The target was a CUB domain of human CUB and sushi domain-containing protein 1.

Target sequence: CGGHLTASSGVILPPGWPGYYKDSLHCEWIIEAKPGHSIKITFDRFQTEVNYDTLEVRDGPASSSPLIGEYHGTQAPQFLISTGNFMYLLFTTDNSRSSIGFLIHYESV

Starting minibinder sequence: LSEERLRRLLTAFAKKQVGPFDPEPFKDNLRASMEELGISKSEFTEEDFLTFLKMVEEVGQNPFSEEEREALLKAYEELIQ

All structures and effects on binding described here were computed, not measured.

## Variant 1: Pro20 to Glu

Binder Pro20, a loop residue resting against target Tyr20, was changed to Glu. The substitution was predicted to strengthen binding, and this variant became the working design. Glu20 only grazed target Pro18 and Tyr20, so the contacts did not explain the gain. Removing the rigid proline may have let the loop settle more comfortably.

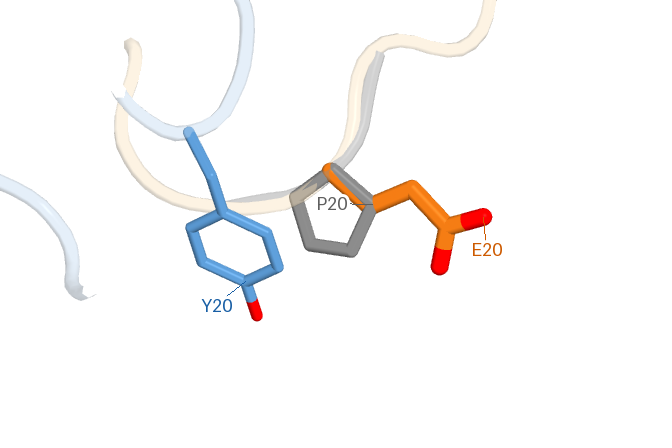
Pro20 to Glu beside target Tyr20, with the old side chain gray, the new one orange and the target blue. Each close-up shows one of several predicted models, with close polar atoms joined by dashes; some don't hold up in repeat predictions, and the text doesn't count them.

## Variant 2: Leu10 to Tyr, Asn62 to His

Binder Leu10, in helix 1, lay against target Trp17, while loop residue Asn62 hydrogen-bonded to the backbone of target Gly16. With Tyr and His in their places, predicted affinity fell sharply, and both were discarded. The binder could not be placed reliably on the target. Either ring might have crowded the target's Gly16–Trp17 segment.

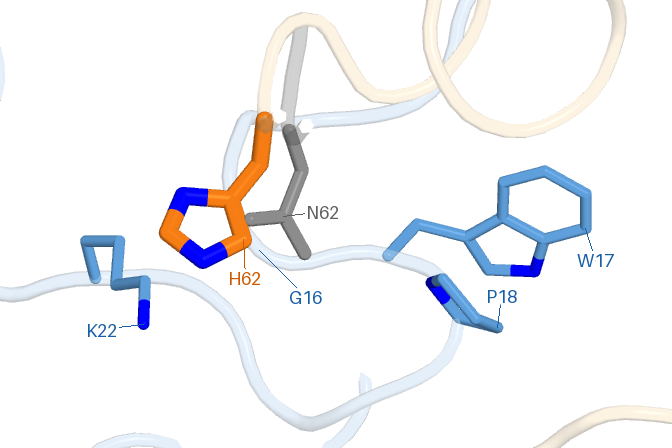
Asn62 to His with target Gly16, Trp17, Pro18 and Lys22.

## Variant 3: Gly60 to His

Gly60, in binder helix 3, made a backbone-to-backbone hydrogen bond with target Gly16. The His variant was predicted to bind worse and was not kept. His60 leaned on target Trp17 and the binder shifted: its Leu10 and Phe13 left Trp17, its Thr11 left target Val11, and its Arg7 reached target Ala7, Ser9 and Gly10. The close approach of the backbones probably left no room for a ring.

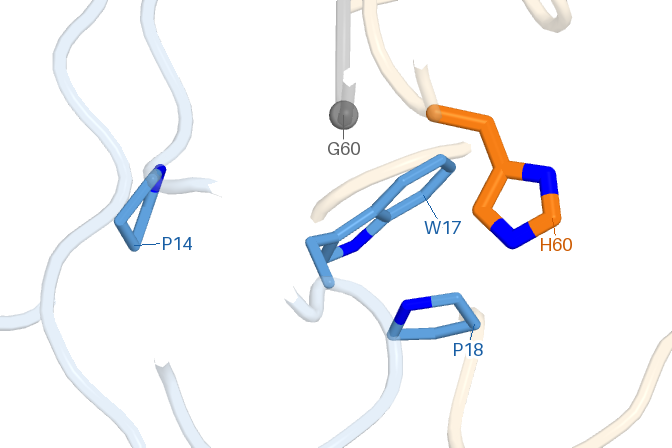
Gly60 to His with target Pro14, Trp17 and Pro18.

## Variant 4: Thr11 to Arg, Phe44 to Leu

Thr11, in binder helix 1, touched target Val11, whereas binder loop residue Phe44 had no lasting contact with the target. Together the substitutions were predicted to be helpful, and both entered the working design.

Arg11 kept the Val11 contact, formed a salt bridge with target Asp44, and lay against target His105 and hydrogen-bonded to it. Binder Leu10 also reached Val11, although binder Gln17 lost its hydrogen bond to target Arg45 and binder Phe64 left target Pro18. Leu44 did not engage the target. The long, positive arginine was the likelier source of the gain, though this pair could not establish that.

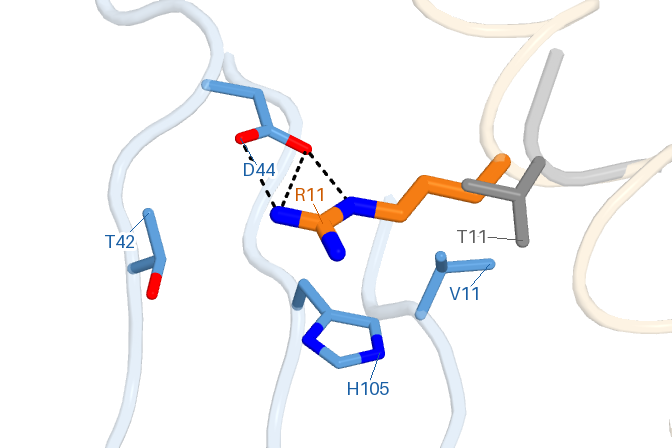
Thr11 to Arg with target Val11, Thr42, Asp44 and His105.

## Variant 5: Ala12 to Val, Ala71 to Gly

Neither binder Ala12, in helix 1, nor Ala71, in helix 4, touched the target consistently. The variant with Val and Gly was expected to be a stronger binder and became the working design. Neither new residue joined the interface, but binder Phe64 regained target Pro18. The effect was presumably indirect and could not be assigned to either substitution.

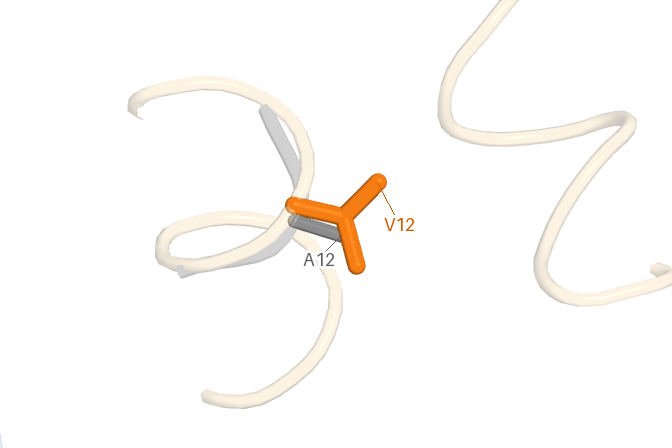
Ala12 to Val, with no target residue near enough to be drawn.

## Variant 6: Leu10 to His, Phe26 to Asp

Binder Leu10 now sat against target Val11 and Trp17, while Phe26, in binder helix 2, had no regular partner on the target. The pair of substitutions was predicted to be very harmful and was dropped. No dependable bound arrangement emerged. Histidine may have been too polar for that hydrophobic patch, or aspartate may have unsettled the binder's own fold.

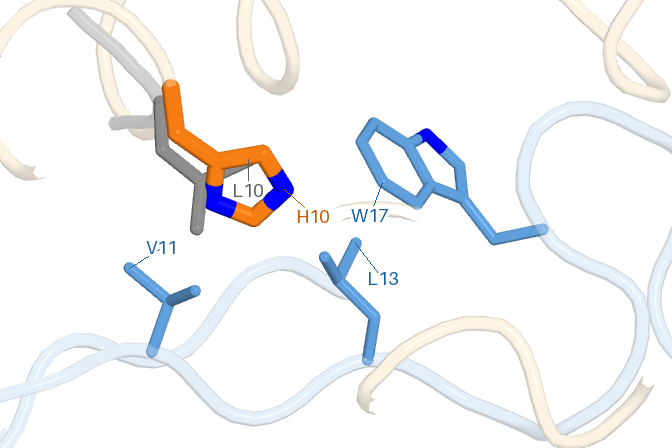
Leu10 to His, laid onto the earlier design's pose, with target Val11, Leu13 and Trp17.

## Variant 7: Arg11 to Glu

Binder Arg11, which paired with target Asp44 and touched Val11 and His105, had its charge reversed. Predicted affinity fell, so arginine stayed. Glu11 retained only the Val11 contact, and binder Leu10 lost its own contact with that residue. New contacts from binder Gln17 to target Arg45 and from binder Gln61 to target Pro15 did not compensate. This single substitution suggested that arginine's salt bridge and hydrogen bond mattered.

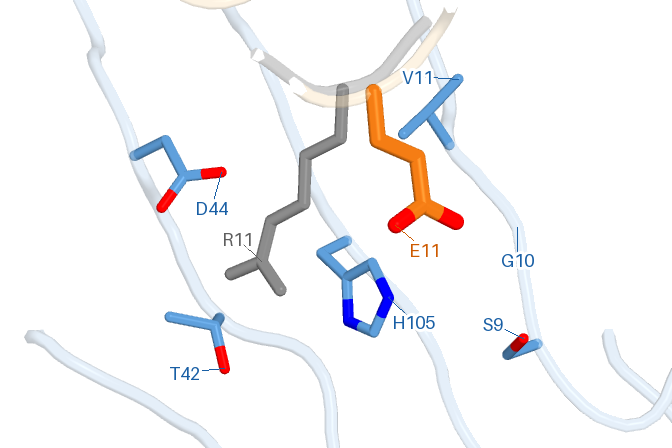
Arg11 to Glu with target Ser9, Gly10, Val11, Thr42, Asp44 and His105.

## Variant 8: Arg11 to Asn, Lys15 to Asp

Arg11 and Lys15, a turn apart on binder helix 1, both met target Asp44, and Lys15 also touched target Leu103. Replacing them was predicted to weaken binding greatly, and the working design stood. Asn11 touched target His105 but made no salt bridge. Asp15 preserved the backbone hydrogen bond to target Arg45 but put a negative charge near Asp44, probably turning attraction into repulsion.

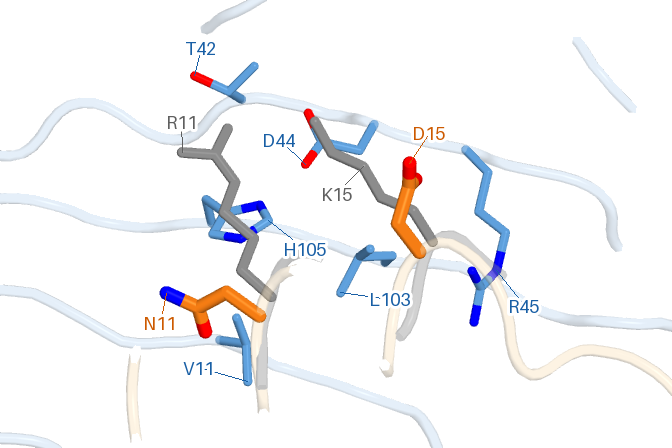
Arg11 to Asn and Lys15 to Asp with target Val11, Thr42, Asp44, Arg45, Leu103 and His105.

## Variant 9: Ala14 to Ile, Lys15 to Val

In binder helix 1, Ala14 nestled against target Trp17 and Leu103, and Lys15 against Asp44 and Leu103. Both hydrogen-bonded through their backbones to target Arg45. The variant was expected to be a much weaker binder and was set aside. Its position on the target was too uncertain to read contacts. Isoleucine may have overfilled the alanine's space, and adjacent beta-branched residues may have destabilized the helix.

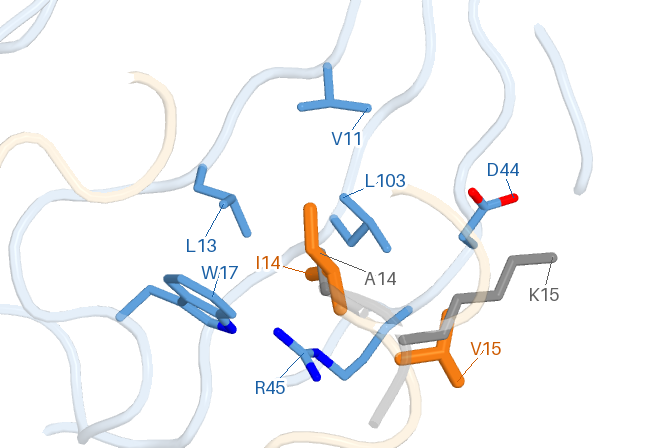
Ala14 to Ile and Lys15 to Val with target Val11, Leu13, Trp17, Asp44, Arg45 and Leu103.

## Variant 10: Gln17 to Val, Phe21 to Ile

Binder loop residue Gln17 lay across target Trp17 and Pro18, its side chain hydrogen-bonding to the Pro18 backbone. Binder Phe21 also touched Pro18. The variant was predicted to bind far worse and was not retained. Val17 kept only a backbone hydrogen bond to Trp17. Ile21 still reached Pro18, but binder Leu10 left Trp17 and binder Phe64 left Pro18. The smaller side chains probably enclosed this target loop less well.

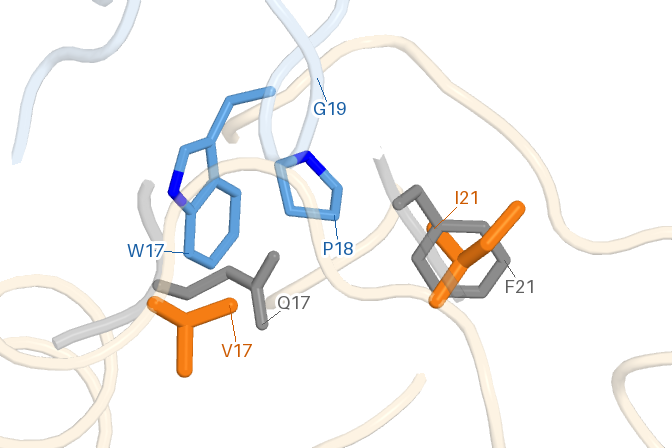
Gln17 to Val and Phe21 to Ile with target Trp17, Pro18 and Gly19.

## Variant 11: Leu10 to Lys

Binder Leu10, in contact with target Val11 and Trp17, was changed on its own to Lys. Predicted affinity fell steeply, and leucine was retained. Lys10 merely brushed Val11 and no longer reached Trp17. A flexible, charged side chain was evidently a poor match for this nonpolar surface.

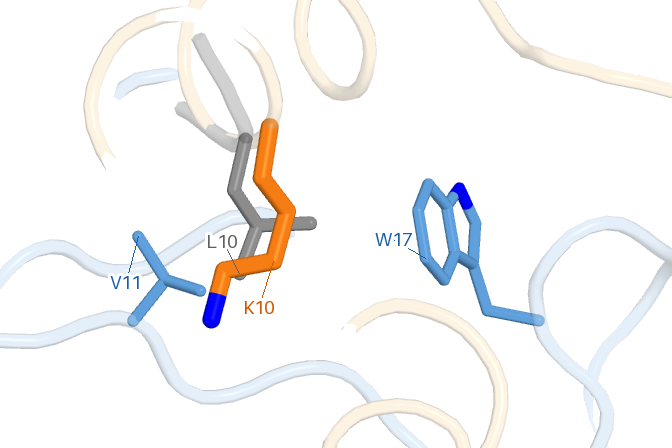
Leu10 to Lys with target Val11 and Trp17.

## Variant 12: Arg11 to Glu, Gln17 to Met

Binder Arg11 engaged target Val11, Asp44 and His105, and binder Gln17 engaged target Trp17 and Pro18. Substituting both was predicted to be very harmful, and neither change was kept. Glu11 again touched only Val11, and binder Lys15 left Asp44. Met17 reached Pro18 but lost the hydrogen bond to its backbone and the packing against Trp17. The fall exceeded that for Glu11 alone, suggesting that glutamine's amide contributed.

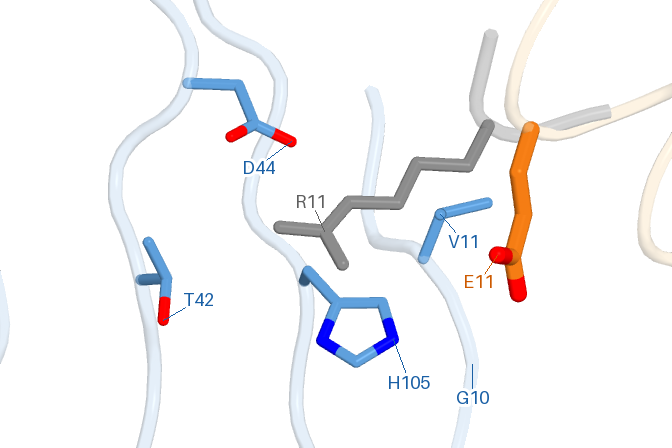
Arg11 to Glu with target Gly10, Val11, Thr42, Asp44 and His105.

## Variant 13: Arg11 to Glu, Glu20 to Pro

Binder Arg11, the partner of target Asp44 and His105, became Glu, while binder Glu20, which skimmed target Pro18 and Tyr20, reverted to Pro. The combination was predicted to weaken binding greatly and was rejected. Glu11 held only target Val11, binder Lys15 left Asp44, and Pro20 regained Tyr20. Faring worse than Glu11 alone, this variant again pointed to a preference for Glu20, despite proline's closer contact.

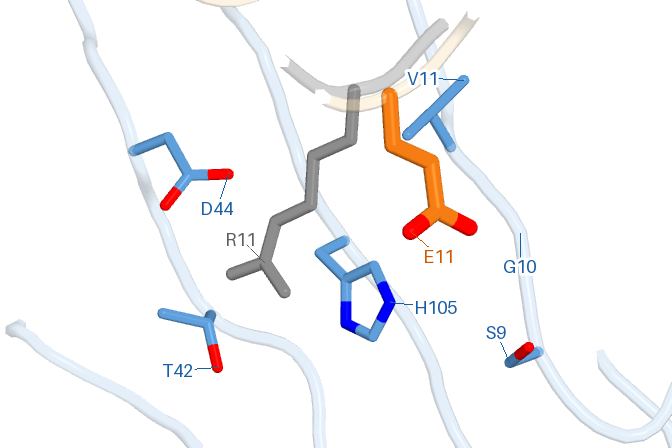
Arg11 to Glu with target Ser9, Gly10, Val11, Thr42, Asp44 and His105.

## Variant 14: Gln17 to Asn, Gln61 to Asn

Two binder loop glutamines were shortened: Gln17, on target Trp17 and Pro18, and Gln61, which touched target Cys1 and hydrogen-bonded to the Gly2 backbone. The variant was expected to be a weaker binder and was not adopted. Asn17 kept only its backbone hydrogen bond to Trp17, and Asn61 moved to target Pro15. Binder Leu10 lost Trp17, and binder Val56 and Phe64 lost Pro18. The shorter amides probably could not reach their former partners.

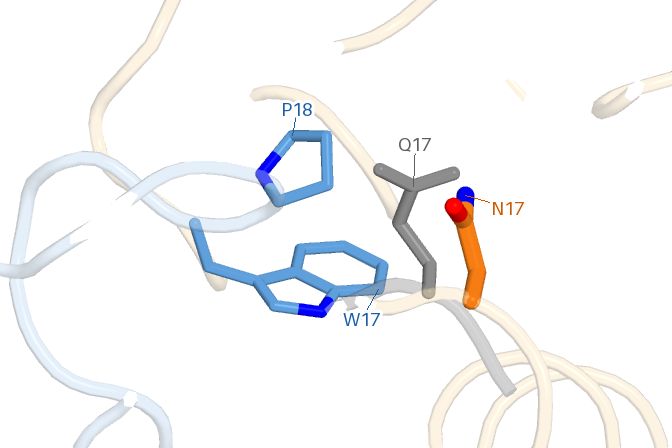
Gln17 to Asn with target Trp17 and Pro18.

## Variant 15: Arg11 to Ser, Lys15 to Arg

Binder Arg11 supplied the salt bridge to target Asp44, while binder Lys15 rested on Asp44 and Leu103. With Ser11 and Arg15, the design was predicted to bind worse, and the working design was unchanged. Arg15 took over the salt bridge and kept the Leu103 contact, but Ser11 scarcely reached target Val11 and His105. A salt bridge alone apparently did not replace everything Arg11 provided.

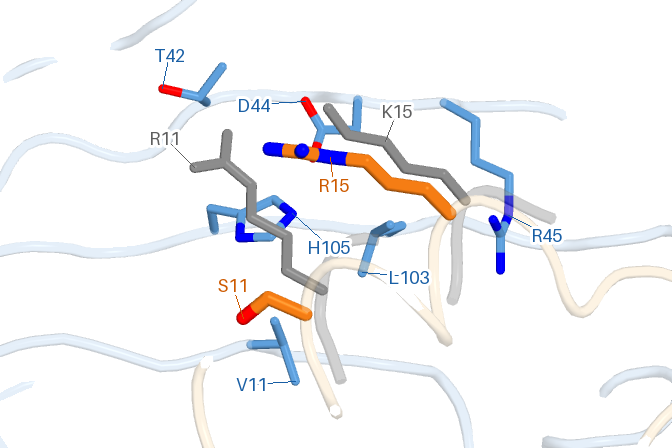
Arg11 to Ser and Lys15 to Arg with target Val11, Thr42, Asp44, Arg45, Leu103 and His105.

## Variant 16: Leu10 to Tyr, Glu20 to Trp

Aromatic residues replaced binder Leu10, seated on target Val11 and Trp17, and binder Glu20, at the fringe of target Pro18 and Tyr20. Predicted affinity fell sharply, and both were discarded. The model gave no trustworthy placement of the binder. Variant 2 had behaved likewise, casting suspicion on the shared Tyr10 without clearing Trp20.

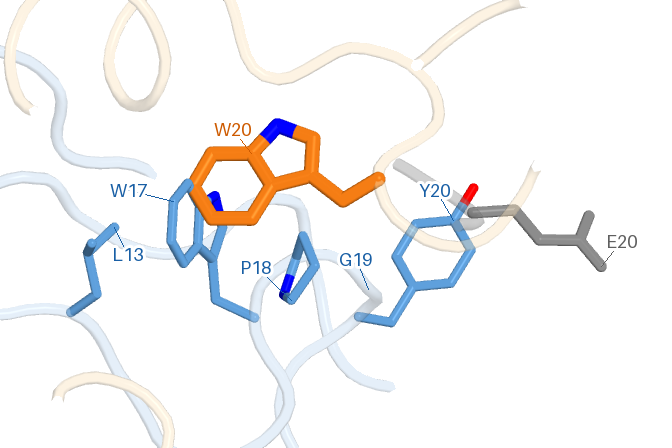
Glu20 to Trp, laid onto the earlier design's pose, with target Leu13, Trp17, Pro18, Gly19 and Tyr20.

## Variant 17: Leu10 to Phe

Binder Leu10, against target Val11 and Trp17, was exchanged for the larger but still hydrophobic Phe. This was predicted to be very harmful, so leucine remained. Phe10 touched the same residues, and binder Phe21 gained Trp17. However, binder Phe13 lost Trp17, and binder Gln17 lost its hydrogen bonds to target Trp17 and Pro18. The ring probably disturbed the fit around the tryptophan, implying that shape mattered as well as hydrophobicity.

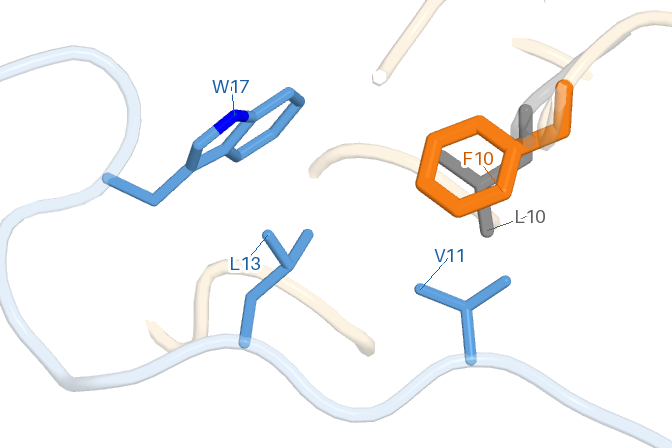
Leu10 to Phe with target Val11, Leu13 and Trp17.

## Variant 18: Phe21 to Val, Phe26 to Tyr

Binder loop residue Phe21 lay on target Pro18, while Phe26, in helix 2, made no persistent target contact. The variant was predicted to bind much worse and was dropped. Val21 still touched Pro18, and Tyr26 stayed out of the interface. Binder Gly19 and Asn62 gained hydrogen bonds to the target backbone, but binder Leu10 left target Trp17, Val56 left Pro18, and Gln17 lost its bond to the Pro18 backbone. Either substitution may have loosened the binder's support for these contacts.

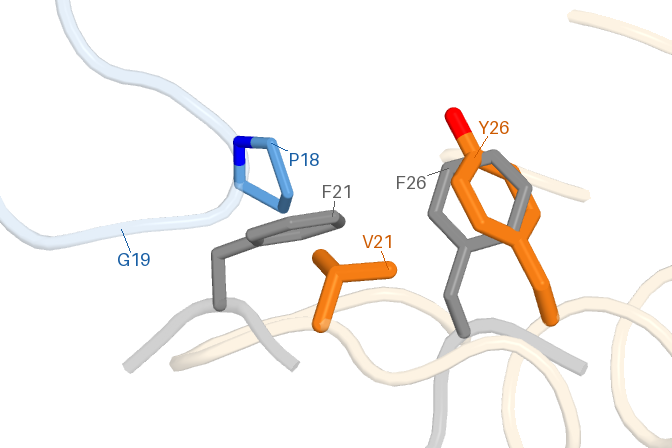
Phe21 to Val and Phe26 to Tyr with target Pro18 and Gly19.

## The resulting design

Variant 5 was the best design overall and was predicted to bind far better than the starting minibinder. It carried Thr11 to Arg, Ala12 to Val, Pro20 to Glu, Phe44 to Leu and Ala71 to Gly.

Final sequence: LSEERLRRLLRVFAKKQVGEFDPEPFKDNLRASMEELGISKSELTEEDFLTFLKMVEEVGQNPFSEEEREGLLKAYEELIQ

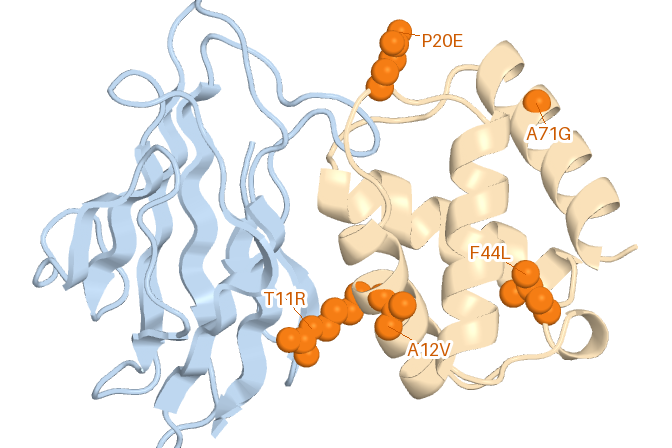
The whole final complex, with the target pale blue, the binder pale orange and the side chains that differ from the start as orange spheres.

## What the predictions favored

The predictions favored a snug, mostly hydrophobic cradle for target Trp17 and Pro18. Binder Leu10, Phe13, Ala14, Val56 and Val59 surrounded the tryptophan, while Phe21, Val56 and Phe64 met the proline. Binder position 10 was best served by leucine, since every charged, polar or aromatic replacement tried came with a large predicted loss. Glycine was preferred at position 60, where the backbones met. A small residue at 14 and phenylalanine at 21 also seemed preferable, though these were changed only in pairs.

Among the polar contacts, the predictions favored arginine at binder position 11, long enough to span target Val11, Asp44 and His105, with lysine nearby at 15. At position 17, paired substitutions suggested that both glutamine's length and its amide were needed to hydrogen-bond to the target Pro18 backbone. Glutamate was preferred to proline at binder position 20, for reasons the contacts did not reveal.

The predictions argued against acidic residues facing target Asp44, short side chains at binder position 11, extra bulk around target Trp17, and smaller side chains in the binder loop covering target Pro18.